# Tuning a nanobody against Halomonas EthD

The target was EthD, an ethyl tert-butyl ether degradation protein from Halomonas.

Target sequence: MIEVLVLYANRDGMRFDDDYFLKKHVELAKRLLRPYGLNYMRITRGSDRMSPYHAVAHLGIDSLDSFKAAIDTIGSTLFEDIPRFTDVEPLIQVSQVVWEQRLS

Starting nanobody, numbered sequentially along the chain: DVQLVESGGGLVQAGGSLRLSCAASGFTISKYGMYWGRQAPGKGREWVSGIDSKDGDTAYASSVKGRFTISRDNAKNTLYLQMNNLKPEDTALYYCARSDHTWLRFTLYWGQGTQVTVSS

All structures and changes in binding were predicted by computer, not measured at the bench.

## Candidate 1: F106K

In the starting binder, F106 in CDR3 rested against the target's F79, I82, P83, E89 and P90. With lysine in its place, the candidate was predicted to bind far more weakly than the start, which remained the incumbent. No reliable pose emerged, but a flexible, charged side chain probably made a poor substitute for a flat ring on this largely nonpolar patch.

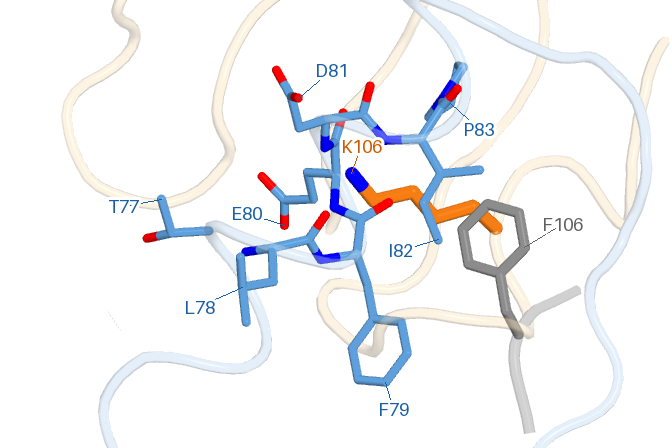
F106K laid onto the earlier design's pose, with the old side chain gray, the new one orange, and target residues including F79, I82 and P83 blue. Dashes in these pictures mark polar contacts in a single prediction; the text goes by what most predictions agree on, which may be fewer bonds.

## Candidate 2: F106A

F106A cut the binder's ring, which lay on that same patch, back to a methyl group. The prediction was much looser binding. The complex could not be modelled with confidence, though alanine was presumably too small to cover the surface that phenylalanine had buried.

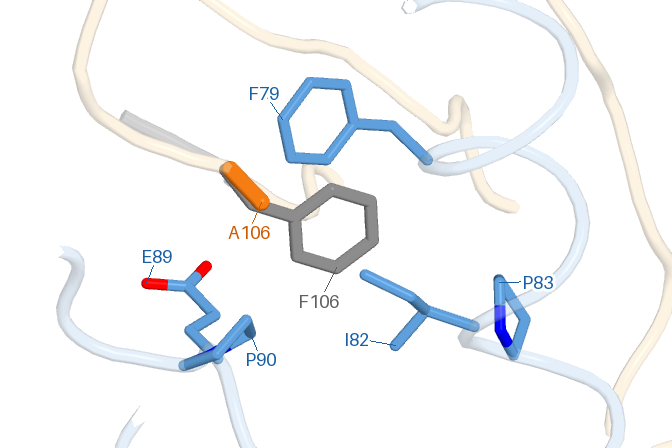
F106A with target residues F79, I82, P83, E89 and P90.

## Candidate 3: F106H

F106H exchanged the phenyl ring beside target F79 and P83 for an imidazole. This neither helped nor hurt predicted binding, and the incumbent stayed.

H106 lay against target F79, I82, P83 and P90 and hydrogen-bonded to the backbone of F79, while binder S99 picked up contact with target E80. Histidine is more polar than phenylalanine, so their shared flat, aromatic shape was likely what mattered.

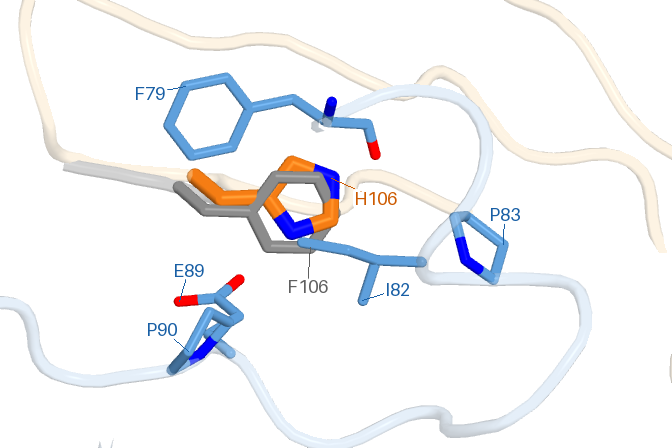
F106H with target residues F79, I82, P83, E89 and P90.

## Candidate 4: S53Q

Binder S53, in CDR2, hydrogen-bonded to target E80 through both its backbone and its hydroxyl. Glutamine there was predicted to leave the binder holding the target less tightly. The new pose was uncertain, but a longer side chain may have been unable to reproduce serine's close fit around the carboxylate.

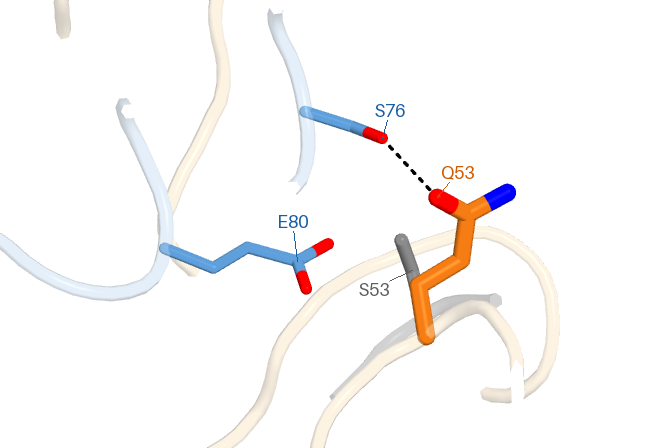
S53Q near target S76 and E80.

## Candidate 5: T107H

T107H changed a CDR3 threonine that only grazed target E89. Against the incumbent, the computed outcome was a wash, and the mutation was not kept. Histidine made the same glancing contact, which suggests that its extra bulk found little to engage.

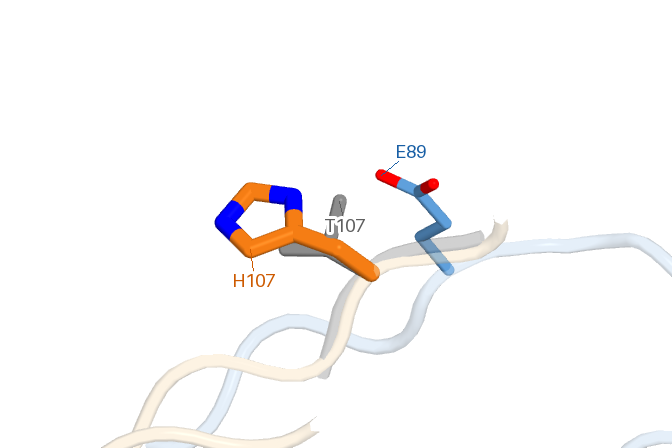
T107H beside target E89.

## Candidate 6: S53D

S53D put an acid in place of the binder serine that hydrogen-bonded to target E80. It was a large setback for predicted binding, with no dependable pose. Aspartate normally cannot donate a hydrogen bond as a hydroxyl does, and its negative charge probably also repelled E80.

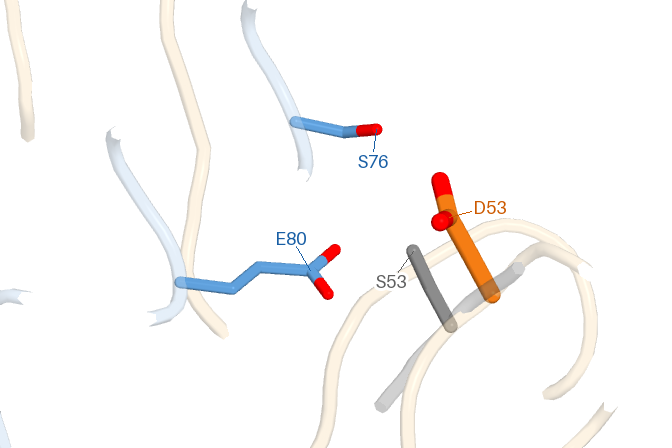
S53D near target S76 and E80.

## Candidate 7: G33N

G33N added a side chain to a CDR1 glycine that lightly brushed target E80. This candidate was predicted to bind much more weakly than the incumbent. Its placement on the target was unclear. Asparagine may have crowded the approach of E80, or strained a backbone shape that suited glycine.

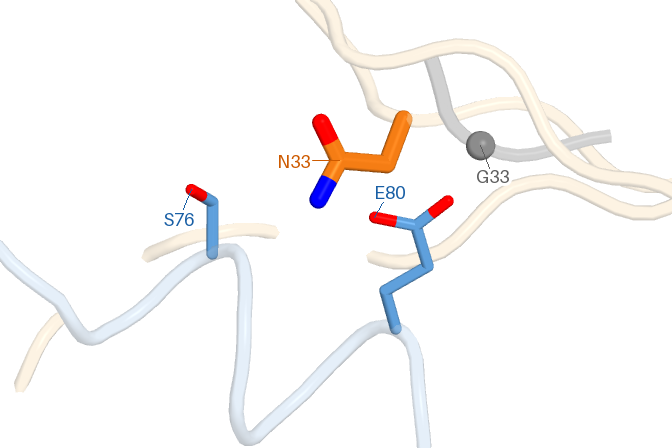
G33N near target S76 and E80.

## Candidate 8: L104M

Binder L104, in CDR3, sat against the hydrophobic target residues F67, I92 and V94. Introducing methionine gave tighter predicted binding, and this candidate became the incumbent.

M104 itself only skimmed target I92, but its neighbours' contacts shifted. Binder H101 reached target G75, and binder W103 traded target F67 for V94. The residue's own reduced contact does not explain the gain, although an unbranched, flexible side chain may have let the loop settle more comfortably.

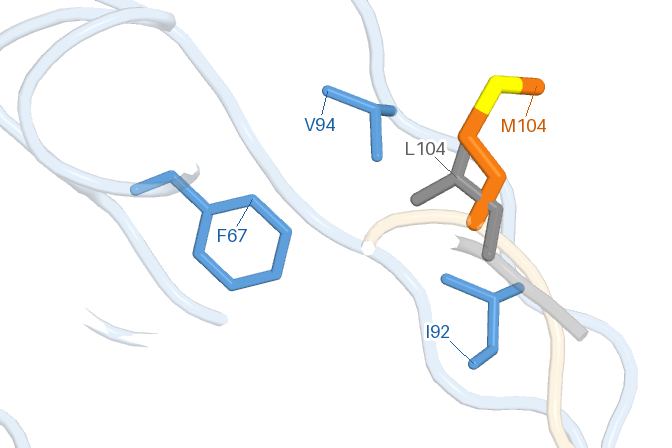
L104M with target residues F67, I92 and V94.

## Candidate 9: H101Y

H101Y enlarged a CDR3 ring that now touched target G75, S76 and F79. The mutation made no real difference to predicted binding and was not carried forward. Y101 kept those contacts, reached target I71 and hydrogen-bonded to the backbone of S76. Either ring seemed adequate along this helix, and the added contacts brought no evident benefit.

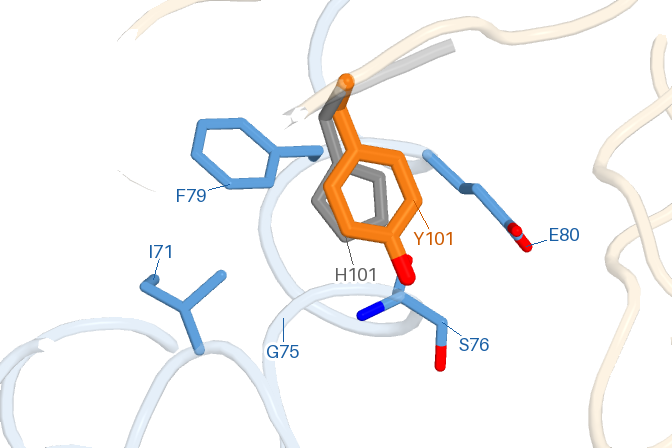
H101Y with target residues I71, G75, S76, F79 and E80.

## Candidate 10: F106Q

In the incumbent, binder F106 nestled against target F79, I82, P83 and P90. Swapping it for glutamine was expected to leave the binder far less tightly bound, and no trustworthy pose was found. Glutamine can form hydrogen bonds much as histidine can, so the contrast between them again pointed to the value of a ring.

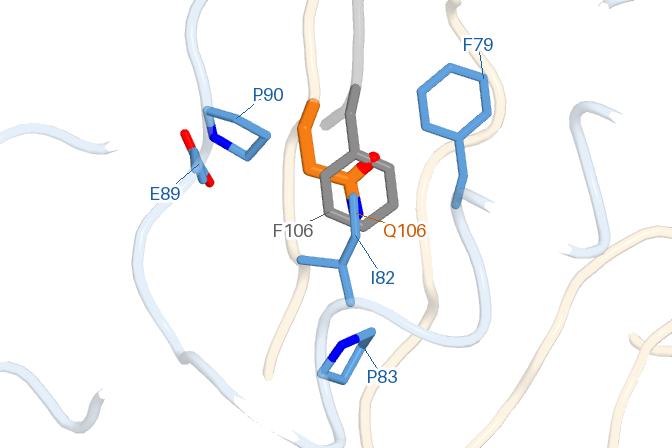
F106Q with target residues F79, I82, P83, E89 and P90.

## Candidate 11: T107H

T107H came up again, this time alongside L104M, with the binder's threonine still at the fringe of target E89. The predicted result was a draw with the incumbent, so threonine stayed. Histidine again made only faint contact with E89, and the nearby methionine had apparently opened no new opportunity for it.

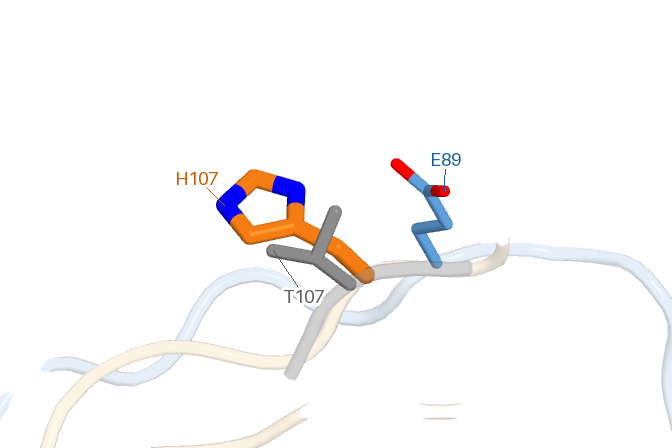
T107H beside target E89.

## Candidate 12: L108K

Binder L108, in CDR3, leaned on target E89 and hydrogen-bonded to it through its own backbone. Introduced here, lysine was a severe setback for modelled binding, and the pose was left in doubt.

A positive charge might look attractive near the target's acidic D87 and E89. Perhaps leucine's nonpolar bulk helped support the loop in a way that charge could not replace.

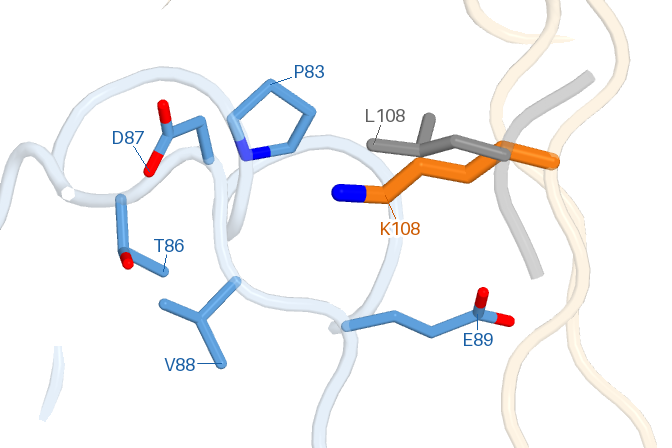
L108K with target residues including P83, D87 and E89.

## Candidate 13: W103V

W103V shrank a CDR3 tryptophan that spanned target L64, K68, I71 and V94. The candidate was computed to bind far more weakly than the incumbent. No convincing pose resulted, but short, branched valine probably could not bridge the target's helix and strand as a broad aromatic side chain could.

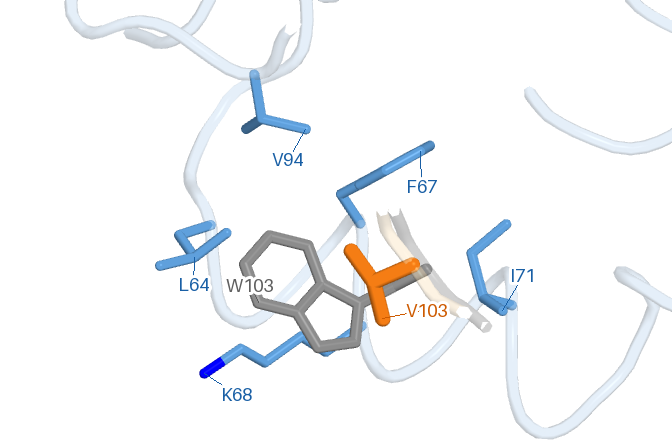
W103V with target residues L64, F67, K68, I71 and V94.

## Candidate 14: S53N

S53N placed a neutral amide where the binder's serine held target E80. What followed was much looser predicted binding.

N53 merely brushed target S76 and E80, without serine's hydrogen bonds. Binder Y35 also lost its hydrogen bond to the backbone of E80, although framework R45 gained contact with target D87. Since asparagine is uncharged, the sensitivity of this position probably involved geometry and could not be put down to repulsion alone.

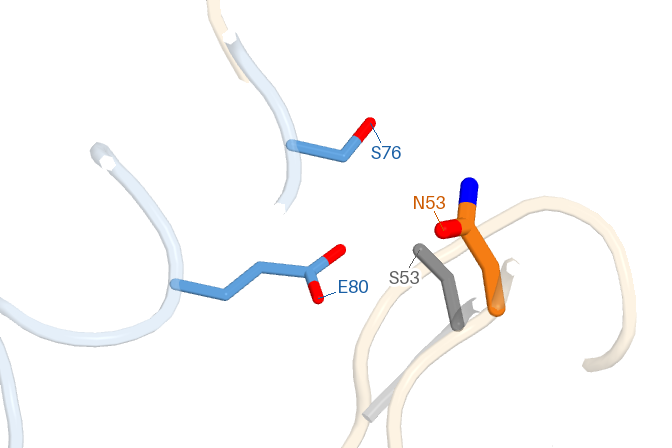
S53N near target S76 and E80.

## Candidate 15: T107S

T107S removed a methyl group from the binder threonine at the edge of target E89. This hurt predicted binding. Serine still grazed E89, and binder W103 regained target F67, so the contacts offered no clear explanation. Threonine and histidine may both have steadied the loop better than the smaller serine did.

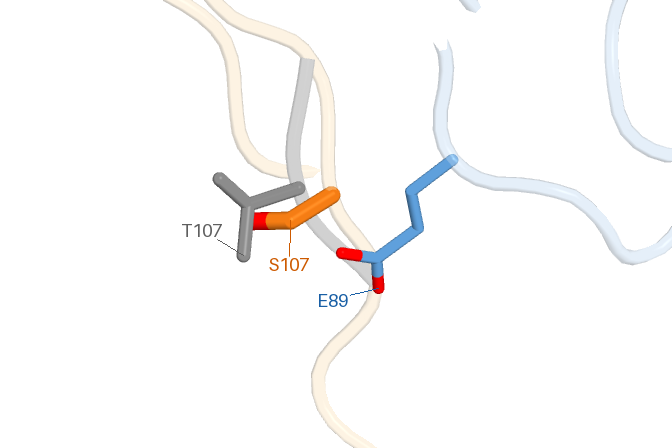
T107S beside target E89.

## Candidate 16: S53H

S53H brought a ring to the binder position whose backbone and hydroxyl engaged target E80. In the prediction, it left the binder attached less tightly.

H53 made a side-chain hydrogen bond to E80, but the one from its backbone disappeared, as did the link between binder Y35 and the E80 backbone. Binder W103 picked up target F67. Supplying a donor apparently could not preserve the whole network that fitted around serine.

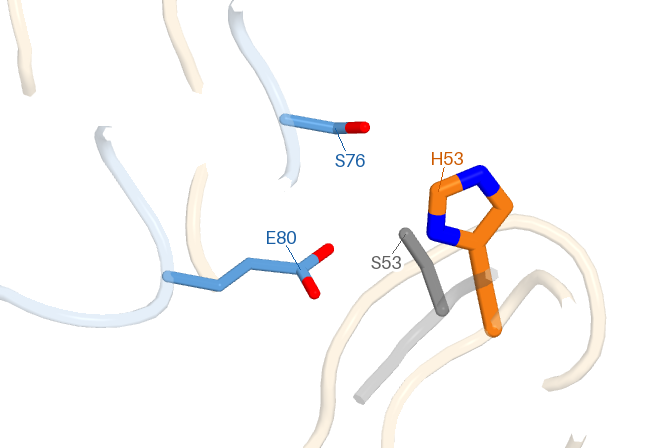
S53H near target S76 and E80.

## Candidate 17: W103Y

W103Y substituted a smaller aromatic for the binder tryptophan lying across target L64, K68, I71 and V94. Compared with the incumbent, the predicted outcome was a gain, and the mutation was carried forward with L104M.

Y103 retained all of those partners and added target F67. Read alongside the valine result, this suggested that the patch favored an aromatic ring, with tyrosine's shape fitting better than the wider indole.

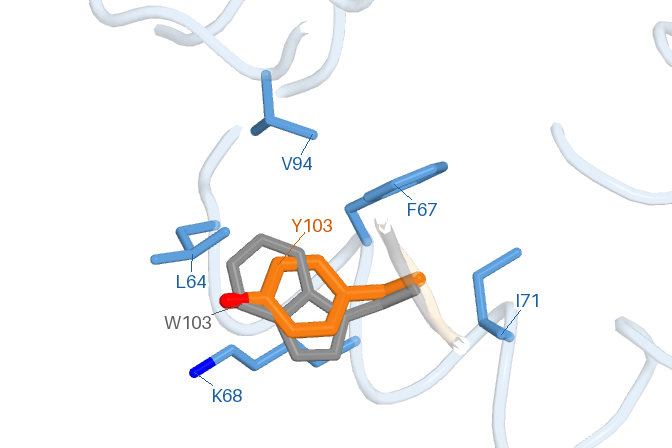
W103Y with target residues L64, F67, K68, I71 and V94.

## Candidate 18: D52K

D52K reversed the charge of a CDR2 residue that made only slight contact with target E80. It was a large improvement in predicted binding, and the candidate became the incumbent.

K52 stretched along target E80, D81 and R84 and formed a salt bridge with D81. Binder K54 gained a hydrogen bond to the backbone of target T73, and the backbone of binder D57 gained one to target R84, while binder L108 lost its backbone bond to target E89. Replacing an acid with a base beside E80 and D81 likely outweighed the cost of approaching the positive R84.

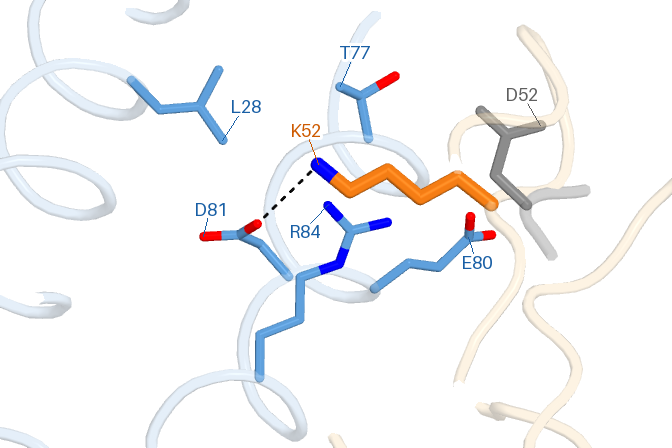
D52K with target residues including E80, D81 and R84.

## Candidate 19: F106L

F106L put an aliphatic side chain in place of the binder ring that touched target F79, I82, P83 and P90. This candidate was predicted to bind far more weakly than the incumbent and was dropped.

L106 still met F79, I82 and P90 but missed P83. Binder L108 also lost target P83, and binder T107 lost the hydrogen bond it had by then formed with target E89. Hydrophobicity alone seemed unable to stand in for a flat ring.

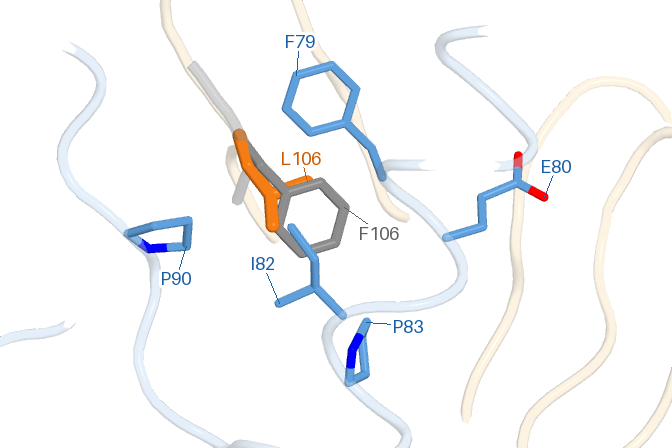
F106L with target residues F79, E80, I82, P83 and P90.

## What the predictions favor for EthD

The best design overall was candidate 18, which carried D52K, W103Y and L104M. It was predicted to bind far more strongly than the start, with a confidently modelled interface.

Final sequence: DVQLVESGGGLVQAGGSLRLSCAASGFTISKYGMYWGRQAPGKGREWVSGIKSKDGDTAYASSVKGRFTISRDNAKNTLYLQMNNLKPEDTALYYCARSDHTYMRFTLYWGQGTQVTVSS

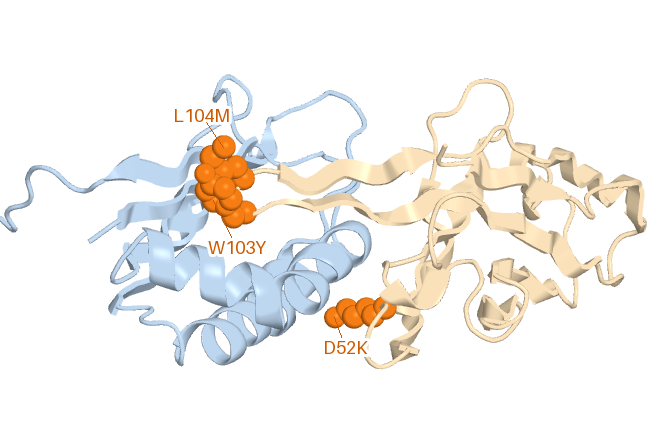
The whole final complex, with the target pale blue, the binder pale orange, and side chains that differ from the start as orange spheres.

On the target's nonpolar surfaces, the predictions favored rings in CDR3. Binder position 106 needed phenylalanine or histidine against target F79, I82, P83 and P90. Position 103 did best with tyrosine across target L64, F67, K68, I71 and V94, with methionine preferred to leucine next door at 104. Position 101 accepted histidine or tyrosine.

Around target E80 and D81, they favored a close polar fit and complementary charge. Binder G33, Y35 and S53 hydrogen-bonded to E80, while K52 paired with D81. Nearby, binder D57 formed a salt bridge with target R84, and framework W47 covered target R15, P83 and R84, though neither binder position was varied.

The changes to avoid, by these predictions, were non-aromatic residues at binder position 106, a small side chain like valine at 103, larger replacements for G33 or S53, and serine at 107. Positive charge also needed the right location: lysine was favored at 52, where it replaced an acid and reached target D81, but strongly disfavored at 106 and 108, where it displaced nonpolar side chains.